Nanobody variants against the toxin RelE

The target is the bacterial addiction module toxin RelE: MPVMLPVVFSPAARTEFFEAADWYEARGPGLGARFSSDADALVSRIAERPHQFPRIRQEIRRAVLQKFPYALYFRITPQAVHVIACFHASRNPRRWHERA

The starting binder is this nanobody, numbered sequentially along its chain: QVQLQESGGGLVQPGGSLRLSCAASGFIDGLDLMYWVRQAPEKGLEWVSTINLYGGDTYYKDSVKGRFTVSRDNAKNTLYLQMNSLKPEDAAQYYCAAGSGDGPRYPDYRGQGTQVTVSS

Structure prediction before any mutation:
């Protein structure tokens, strides 16, 4: 069985993730939990096969949630997969790419 | 700027049905959710139902599951709430609301509401 790299969220990505989950939960009990569950499933897929996700800029890769219009942005190092952003899949992603 | 207009409220007997409509107009691109809340006299706003515009999943307050159905017509930008088996505790002013998850700094939109009265 291949050894999977740990997936680590930056402080900024963690904050964005929790803000999104809170936003959904305030608009329907349980929606935040469903958002989190969809994100957890995506994190597992990233951990298993991080290189299957396309590069969008430099070494940054993008993975889109299945049930919510959000994306995780990450880069891969020999030690870990680093999630650097959790952004709404808006039509203006340039605003969120400045961290790359 | 999104404008929401509710309609379809009225007076029904217990066990009756109503269908509420919420017409959305303006710049509706980027909305993630539309939802219904209600307010009875001397009570706070109570969440009723949500539709996730991304993928169409629906969510309901436990006390209305099986009786209420939220749906939408994308061609008309209209949200519906079909209310069956109405009970006296369902009587309230019903508001349609919409929100975008693109940052918490965008306030939600809410209509003026439509009154639902349930009495024998």
């Amino acid at each position: 069985m291949p050894v999977m790299l740990p997936v680590v969220f930056s402080p900024a990505a963690r904050t964005e993730f929790f803000e999104a989950a809170d936003w959904y939960e305030a608009r329907g009990p349980g929606l935040g939990a469903r958002f989190s569950s969809d994100a957890d499933a995506l994190v597992s897929r990233i951990a298993e096969r991080p290189h299957q996700f396309p590069r969008i800029r430099q070494e940054i890769r993008r993975a889109v949630l299945q049930k919510f219009p959000y994306a995780l942005y990450f880069r891969i190092t020999p030690q870990a997969v680093h999630v650097i952003a959790c952004f709404h899949a808006s039509r203006n992603p340039r605003r969120w790419h400045e961290r790359a | 700027q999104v404008q929401l207009q509710e309609s379809g409220g009225g007076l029904v007997q217990p066990g009756g049905s109503l269908r509420l409509s919420c017409a959305a107009s303006g710049f509706i691109d980027g909305l993630d959710l539309m939802y219904w809340v209600r307010q009875a006299p001397e009570k706070g706003l109570e969440w009723v139902s949500t539709i996730n515009l991304y993928g169409g999943d629906t969510y309901y307050k436990d006390s209305v599951k099986g009786r209420f159905t939220v749906s939408r017509d994308n061609a008309k930008n209209t949200l519906y709430l079909q209310m069956n088996s109405l009970k006296p505790e369902d009587a309230a002013q019903y508001y349609c609301a919409a929100g975008s998850g693109d940052g918490p700094r965008y306030p939600d939109y809410r209509g003026q509401g439509t009154q639902v009265t349930v009495s024998s």

Every structure and binding effect described here is a computed prediction, and none has been measured.

Step 1. How would you characterise the impact of the binder swap D32K on the bound state? Result: It is predicted to be greatly destabilised. In the starting design, which is our reference until a variant beats it, D32 in CDR1 rests against target H88 and hydrogen bonds to it. With lysine, no reliable bound arrangement emerges. Lysine is longer, oppositely charged and unable to accept a hydrogen bond, so it plausibly makes a poor partner for this histidine.

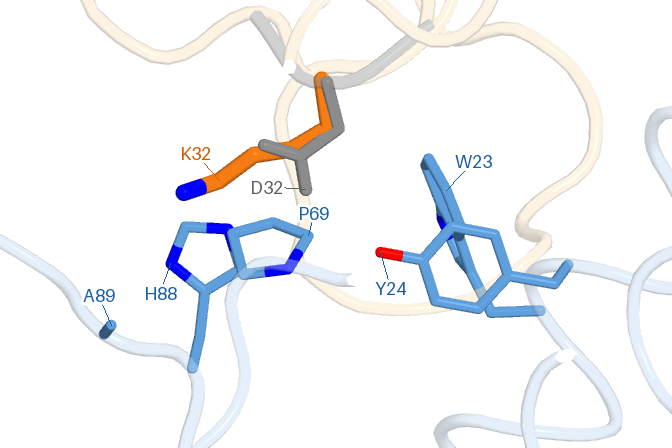
D32K overlaid on the reference pose, with the old side chain gray, the new one orange and target residues, including Y24 and H88, blue. In every panel, a dashed line is a polar contact in that particular model; the discussion ignores those that don't recur across predictions.

Step 2. What is your verdict on D108I: a help, a hindrance, or neither? Result: A predicted hindrance, so the reference stands. D108 in CDR3 forms a salt bridge with target R27, whereas isoleucine only grazes R27 and nearby W23. Binder D32 gains packing and a hydrogen bond with target Y24, but that apparently cannot repay the lost charge pair.

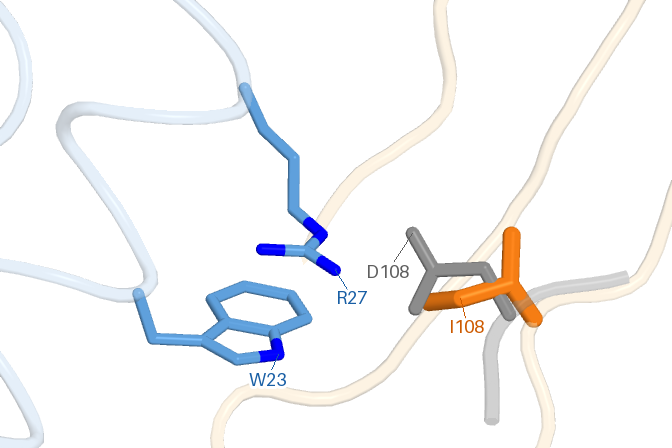
D108I beside target W23 and R27.

Step 3. Suppose L33V is introduced into the binder. What happens to its binding? Result: It is expected to weaken sharply. L33 in CDR1 nestles among target W23, Y24, R27 and L31, all helical residues, and the valine variant cannot be placed with confidence. Valine is also hydrophobic, but it is shorter and branches closer to the backbone, so it may fail to fill this space.

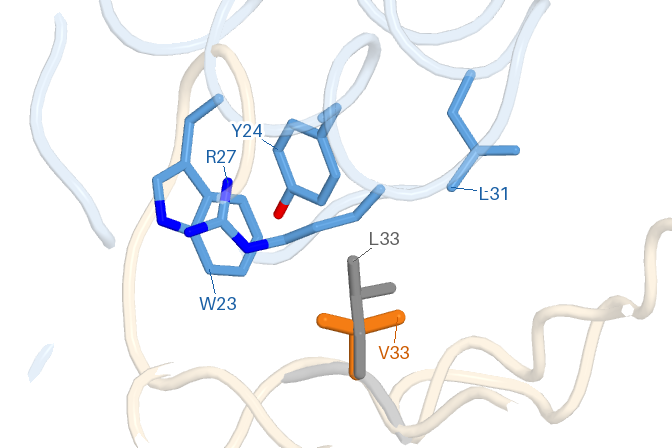
L33V overlaid on the reference pose, among target W23, Y24, R27 and L31.

Step 4. If the reference acquires D108Q, which way does binding move? Result: Downward, by prediction. Glutamine still reaches target R27, but a hydrogen bond replaces the salt bridge. Binder D32 also gains a hydrogen bond to target Y24 and loses its packing against H88. Two neutral replacements have now fallen short, which suggests that the charge of D108 matters.

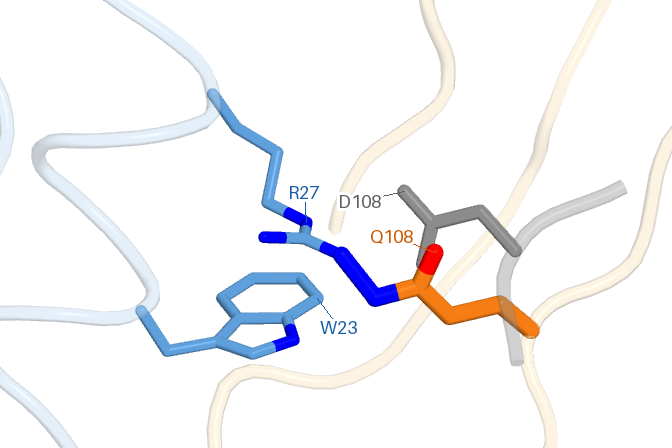
D108Q beside target W23 and R27.

Step 5. What does the double swap D102R/P104R do to the bound state? Result: It is predicted to be stabilised, and this variant becomes the reference. In CDR3, R102 lies against target H88 as the aspartate did. R104 packs against target E19 and W23, which proline only brushed, although it also approaches the like charge of target R91. Meanwhile, binder R105 no longer sits close to target R95. Fuller packing and relief of that repulsion could explain the gain, but neither swap can be credited alone.

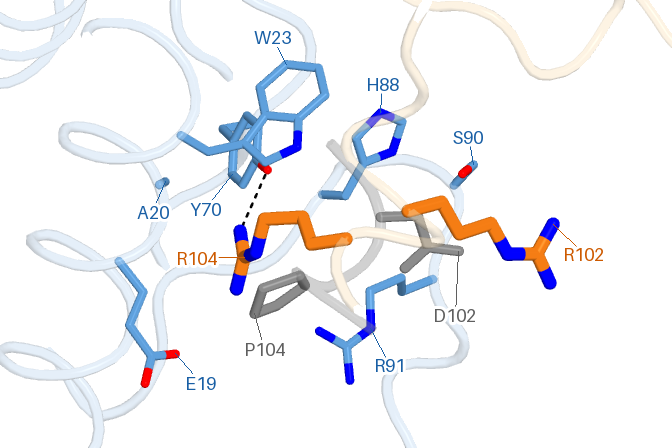
D102R/P104R with target residues including E19, W23, H88 and R91.

Step 6. Would you call G55S a help, a hindrance, or neither? Result: A help, according to the prediction, and it joins the reference. G55 in CDR2 has no lasting contact with the target, while serine rests against target K67. A small side chain seems to supply a useful contact where glycine has nothing to offer.

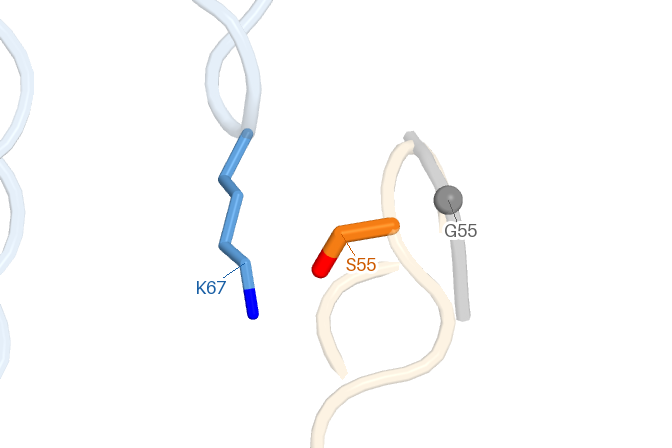
G55S beside target K67.

Step 7. Suppose we introduce Y54W/D57N. What becomes of binding? Result: It is predicted to weaken greatly. In the reference's CDR2, Y54 lies along the target loop of K67, F68 and P69, and D57 forms a salt bridge with K67. The variant has no dependable pose. Tryptophan may be too bulky, and asparagine gives up the negative charge, so either or both could be responsible.

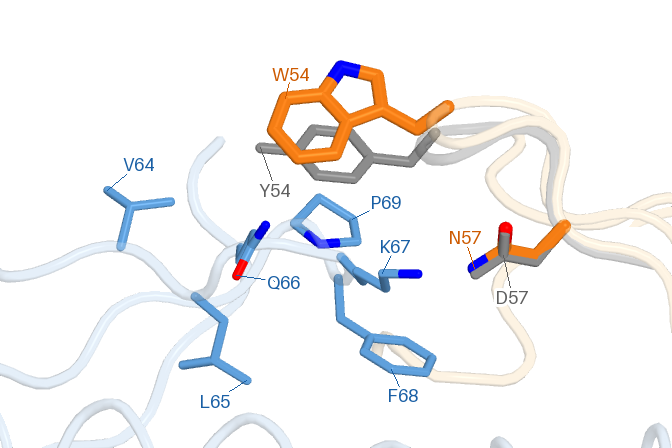
Y54W/D57N overlaid on the reference pose, near target K67, F68 and P69.

Step 8. Imagine the reference takes on Y54F/D108E. Where does binding go? Result: Far downward, as computed. F54 keeps the tyrosine's contacts with target K67, F68 and P69, but E108 hardly meets target R27, and the salt bridge is gone. That makes D108E the likelier cause, though it is not tested alone. Glutamate is one carbon longer than aspartate, so the placement of the charge may matter as much as its sign.

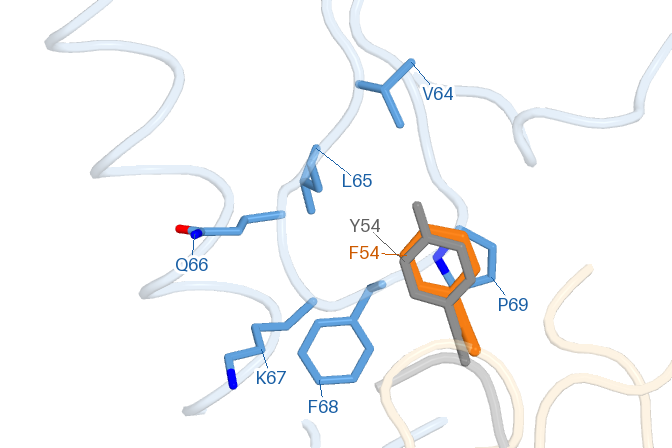
Y54F near target K67, F68 and P69.

Step 9. How does the bound state respond to D32F/Y54I? Result: It is severely destabilised in the prediction, with no convincing pose. Phenylalanine cannot reproduce the side-chain hydrogen bonding available to D32 beside target H88, and isoleucine lacks the flat ring that Y54 lays against target K67, F68 and P69. Both losses are plausible causes, and this step cannot separate them.

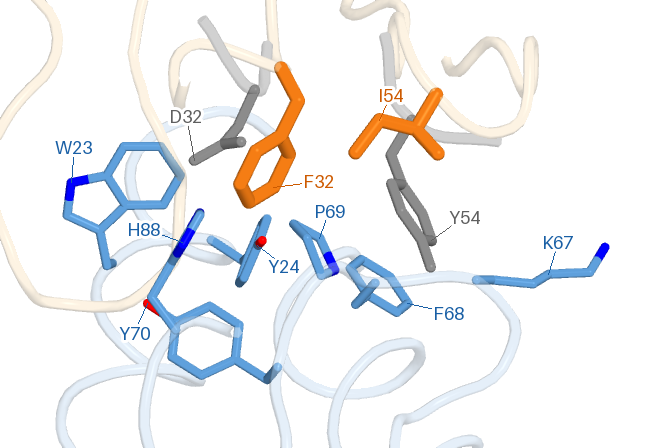
D32F/Y54I overlaid on the reference pose, with target residues including K67, F68, P69 and H88.

Step 10. Does S55D/Y59E help, hinder, or do neither? Result: It is predicted to hinder binding. D55 still touches target K67. In CDR2, E59 keeps the tyrosine's contacts with target L31 and R34 and adds a salt bridge to R34. However, binder D57 loses its salt bridge with target K67, and framework W47 loses its hydrogen bond to the backbone of target R27. Binder D32 trades packing on target H88 for W23 and Y24, hydrogen bonding to the latter. The new interactions seem to be outweighed by those they disturb.

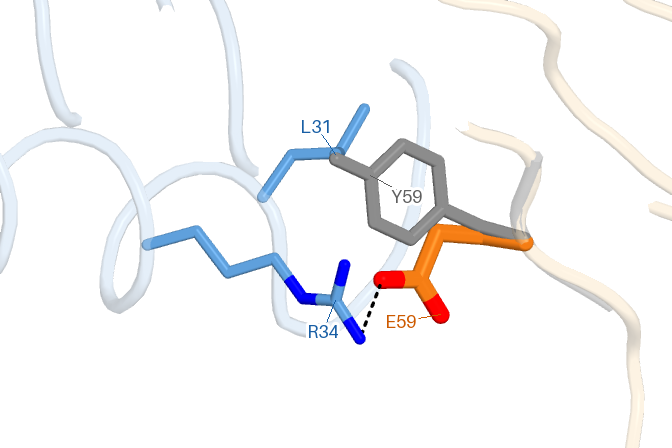
Y59E beside target L31 and R34.

Step 11. Suppose the binder receives Y54F/G101P. What happens to binding? Result: Little change is predicted, and neither swap is carried forward here. F54 again lies along target K67, F68 and P69. In CDR3, the backbone hydrogen bond from G101 to target Y70 gives way to proline packing against target W23, Y24, Y70 and H88. Both swaps may be neutral, or a gain from one may cancel a loss from the other.

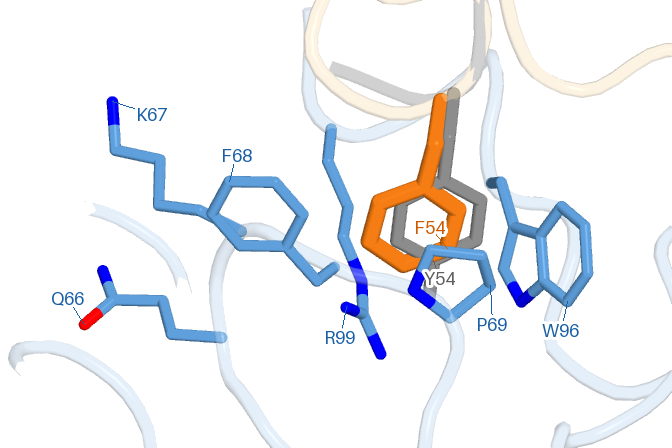
Y54F near target K67, F68 and P69, with the reference binder overlaid on the new pose.

Step 12. If the reference acquires Y54K/G101L, in which direction does binding move? Result: Steeply downward, by prediction, and no trustworthy pose is found. Lysine removes the ring that meets target K67, F68 and P69 and would bring a positive charge near K67. Leucine adds bulk where the backbone of binder G101 bonds to target Y70. Repulsion, crowding or both may be at work.

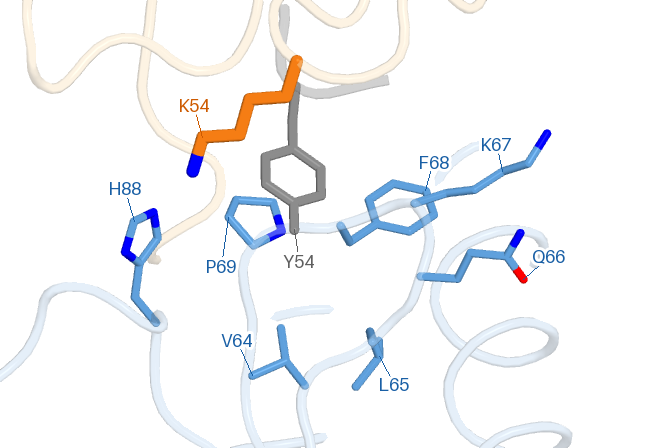
Y54K overlaid on the reference pose, near target K67, F68 and P69.

Step 13. How would you describe the effect of L33D/Y59F on the bound state? Result: It is predicted to be strongly destabilised, leaving the binder's placement uncertain. Aspartate would put a charge into the largely nonpolar patch that L33 occupies among target W23, Y24, R27 and L31. Phenylalanine merely removes a hydroxyl from the ring beside target L31 and R34. Burying a charge is usually costly, so chemistry points to L33D, though this pair alone cannot prove it.

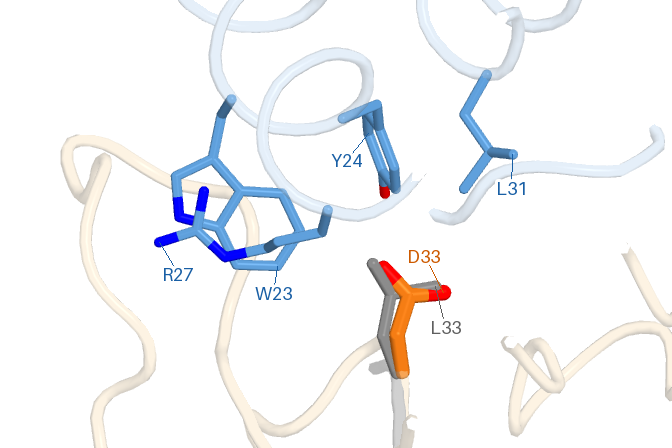
L33D overlaid on the reference pose, among target W23, Y24, R27 and L31.

Step 14. Your verdict on G101P/G103N: help, hindrance, or neither? Result: A predicted help, and both swaps enter the reference. As in step 11, P101 exchanges glycine's hydrogen bond to target Y70 for packing against target W23, Y24, Y70 and H88. Binder position 103 makes no consistent target contact before or after, so contacts do not explain any part it plays. Proline's packing may contribute, and replacing two glycines may stiffen CDR3, but the credit belongs to the pair.

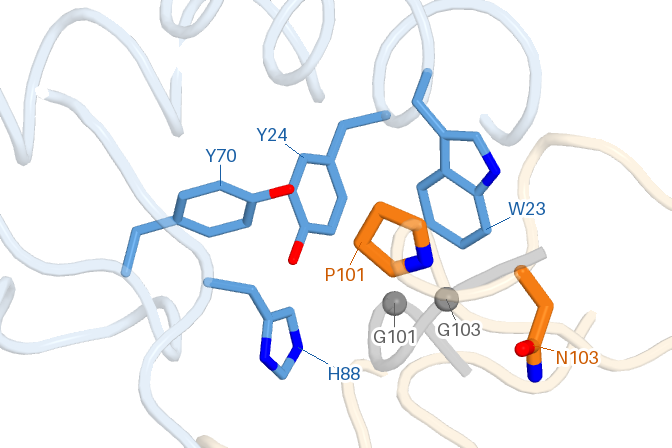
G101P/G103N with target W23, Y24, Y70 and H88.

Step 15. Suppose T50E/Y54W is introduced. How does binding fare? Result: It is expected to be much weaker, with no well-defined pose. T50 in CDR2 hydrogen bonds to the backbone of target R27 and touches target L31, a setting that may not accommodate a long, charged glutamate. Tryptophan enlarges the ring facing target K67, F68 and P69. Both variants containing Y54W fare badly, but each includes another swap that could be responsible.

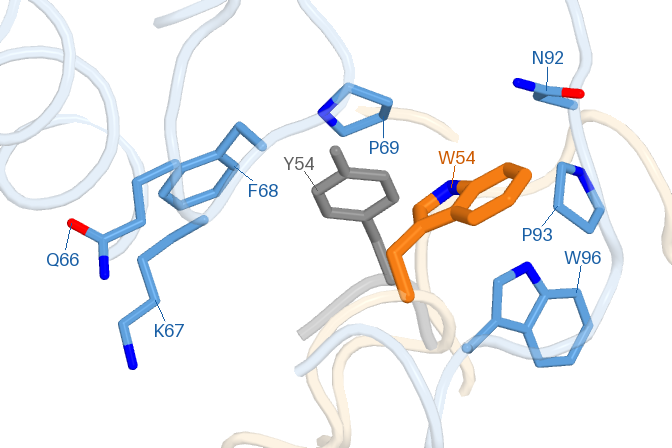
Y54W overlaid on the reference pose, with target residues including K67, F68, P69 and W96.

Step 16. If the reference takes Y59F alone, which way does binding move? Result: It is predicted to stay about level, and the reference keeps its tyrosine. Phenylalanine preserves the packing against target L31 and R34, while binder D32 gains a hydrogen bond to target Y24. The hydroxyl appears dispensable, which strengthens the case against L33D in step 13.

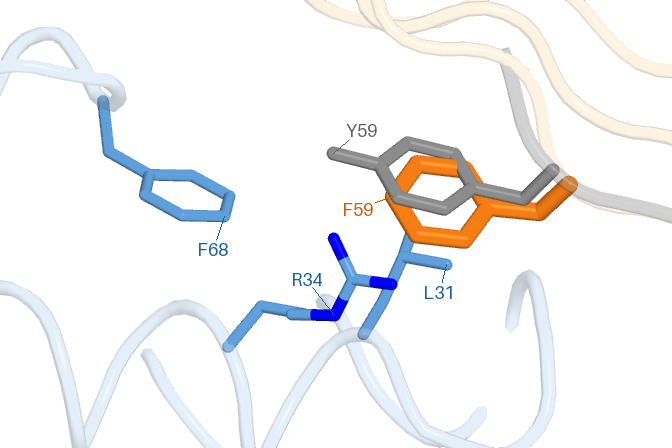
Y59F beside target L31, R34 and F68.

The best design in the series comes from step 14. It carries G55S/G101P/D102R/G103N/P104R and is predicted to bind far better than the start, with a confidently modelled interface.

Its sequence is: QVQLQESGGGLVQPGGSLRLSCAASGFIDGLDLMYWVRQAPEKGLEWVSTINLYSGDTYYKDSVKGRFTVSRDNAKNTLYLQMNSLKPEDAAQYYCAAGSPRNRRYPDYRGQGTQVTVSS

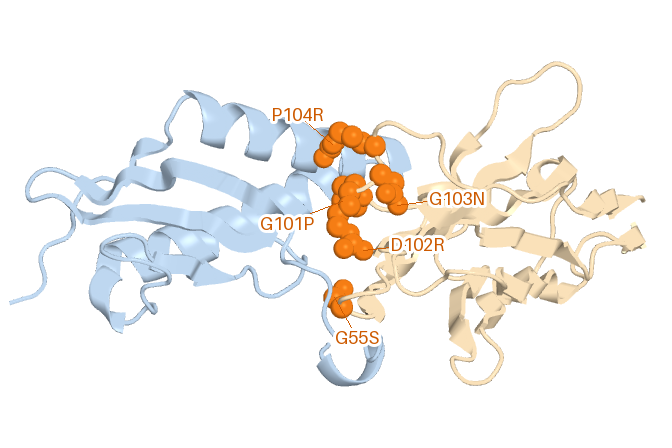
The whole final complex, with the target pale blue, the binder pale orange and side chains that differ from the start as orange spheres.

What, then, does RelE want from a binder? On the target's helical patch of W23, Y24, R27 and L31, the predictions favor a leucine at binder position 33. Target R27 is also held by a salt bridge from D108, packing from Y35 and hydrogen bonds to its backbone from W47 and T50. Beside target H88, they favor keeping the small, hydrogen-bonding D32.

Along the target loop from K67 to P69, the favored arrangement is a tyrosine at binder position 54, where phenylalanine may also serve, with serine at 55 and aspartate at 57. Either of those rings suits position 59, against target L31 and R34. In CDR3, the predictions favor two pairs: R102 with R104, reaching target H88 and E19, and P101 with N103, where the proline lies among the target's aromatic rings.

The predictions argue against shortening or charging binder L33, putting lysine at 32, and neutralising D108. Less certainly, because these swaps come in pairs, they disfavor lengthening D108, phenylalanine at 32, glutamate at 50, leucine at 101, added acids at 55 and 59, and tryptophan or a nonaromatic residue at 54.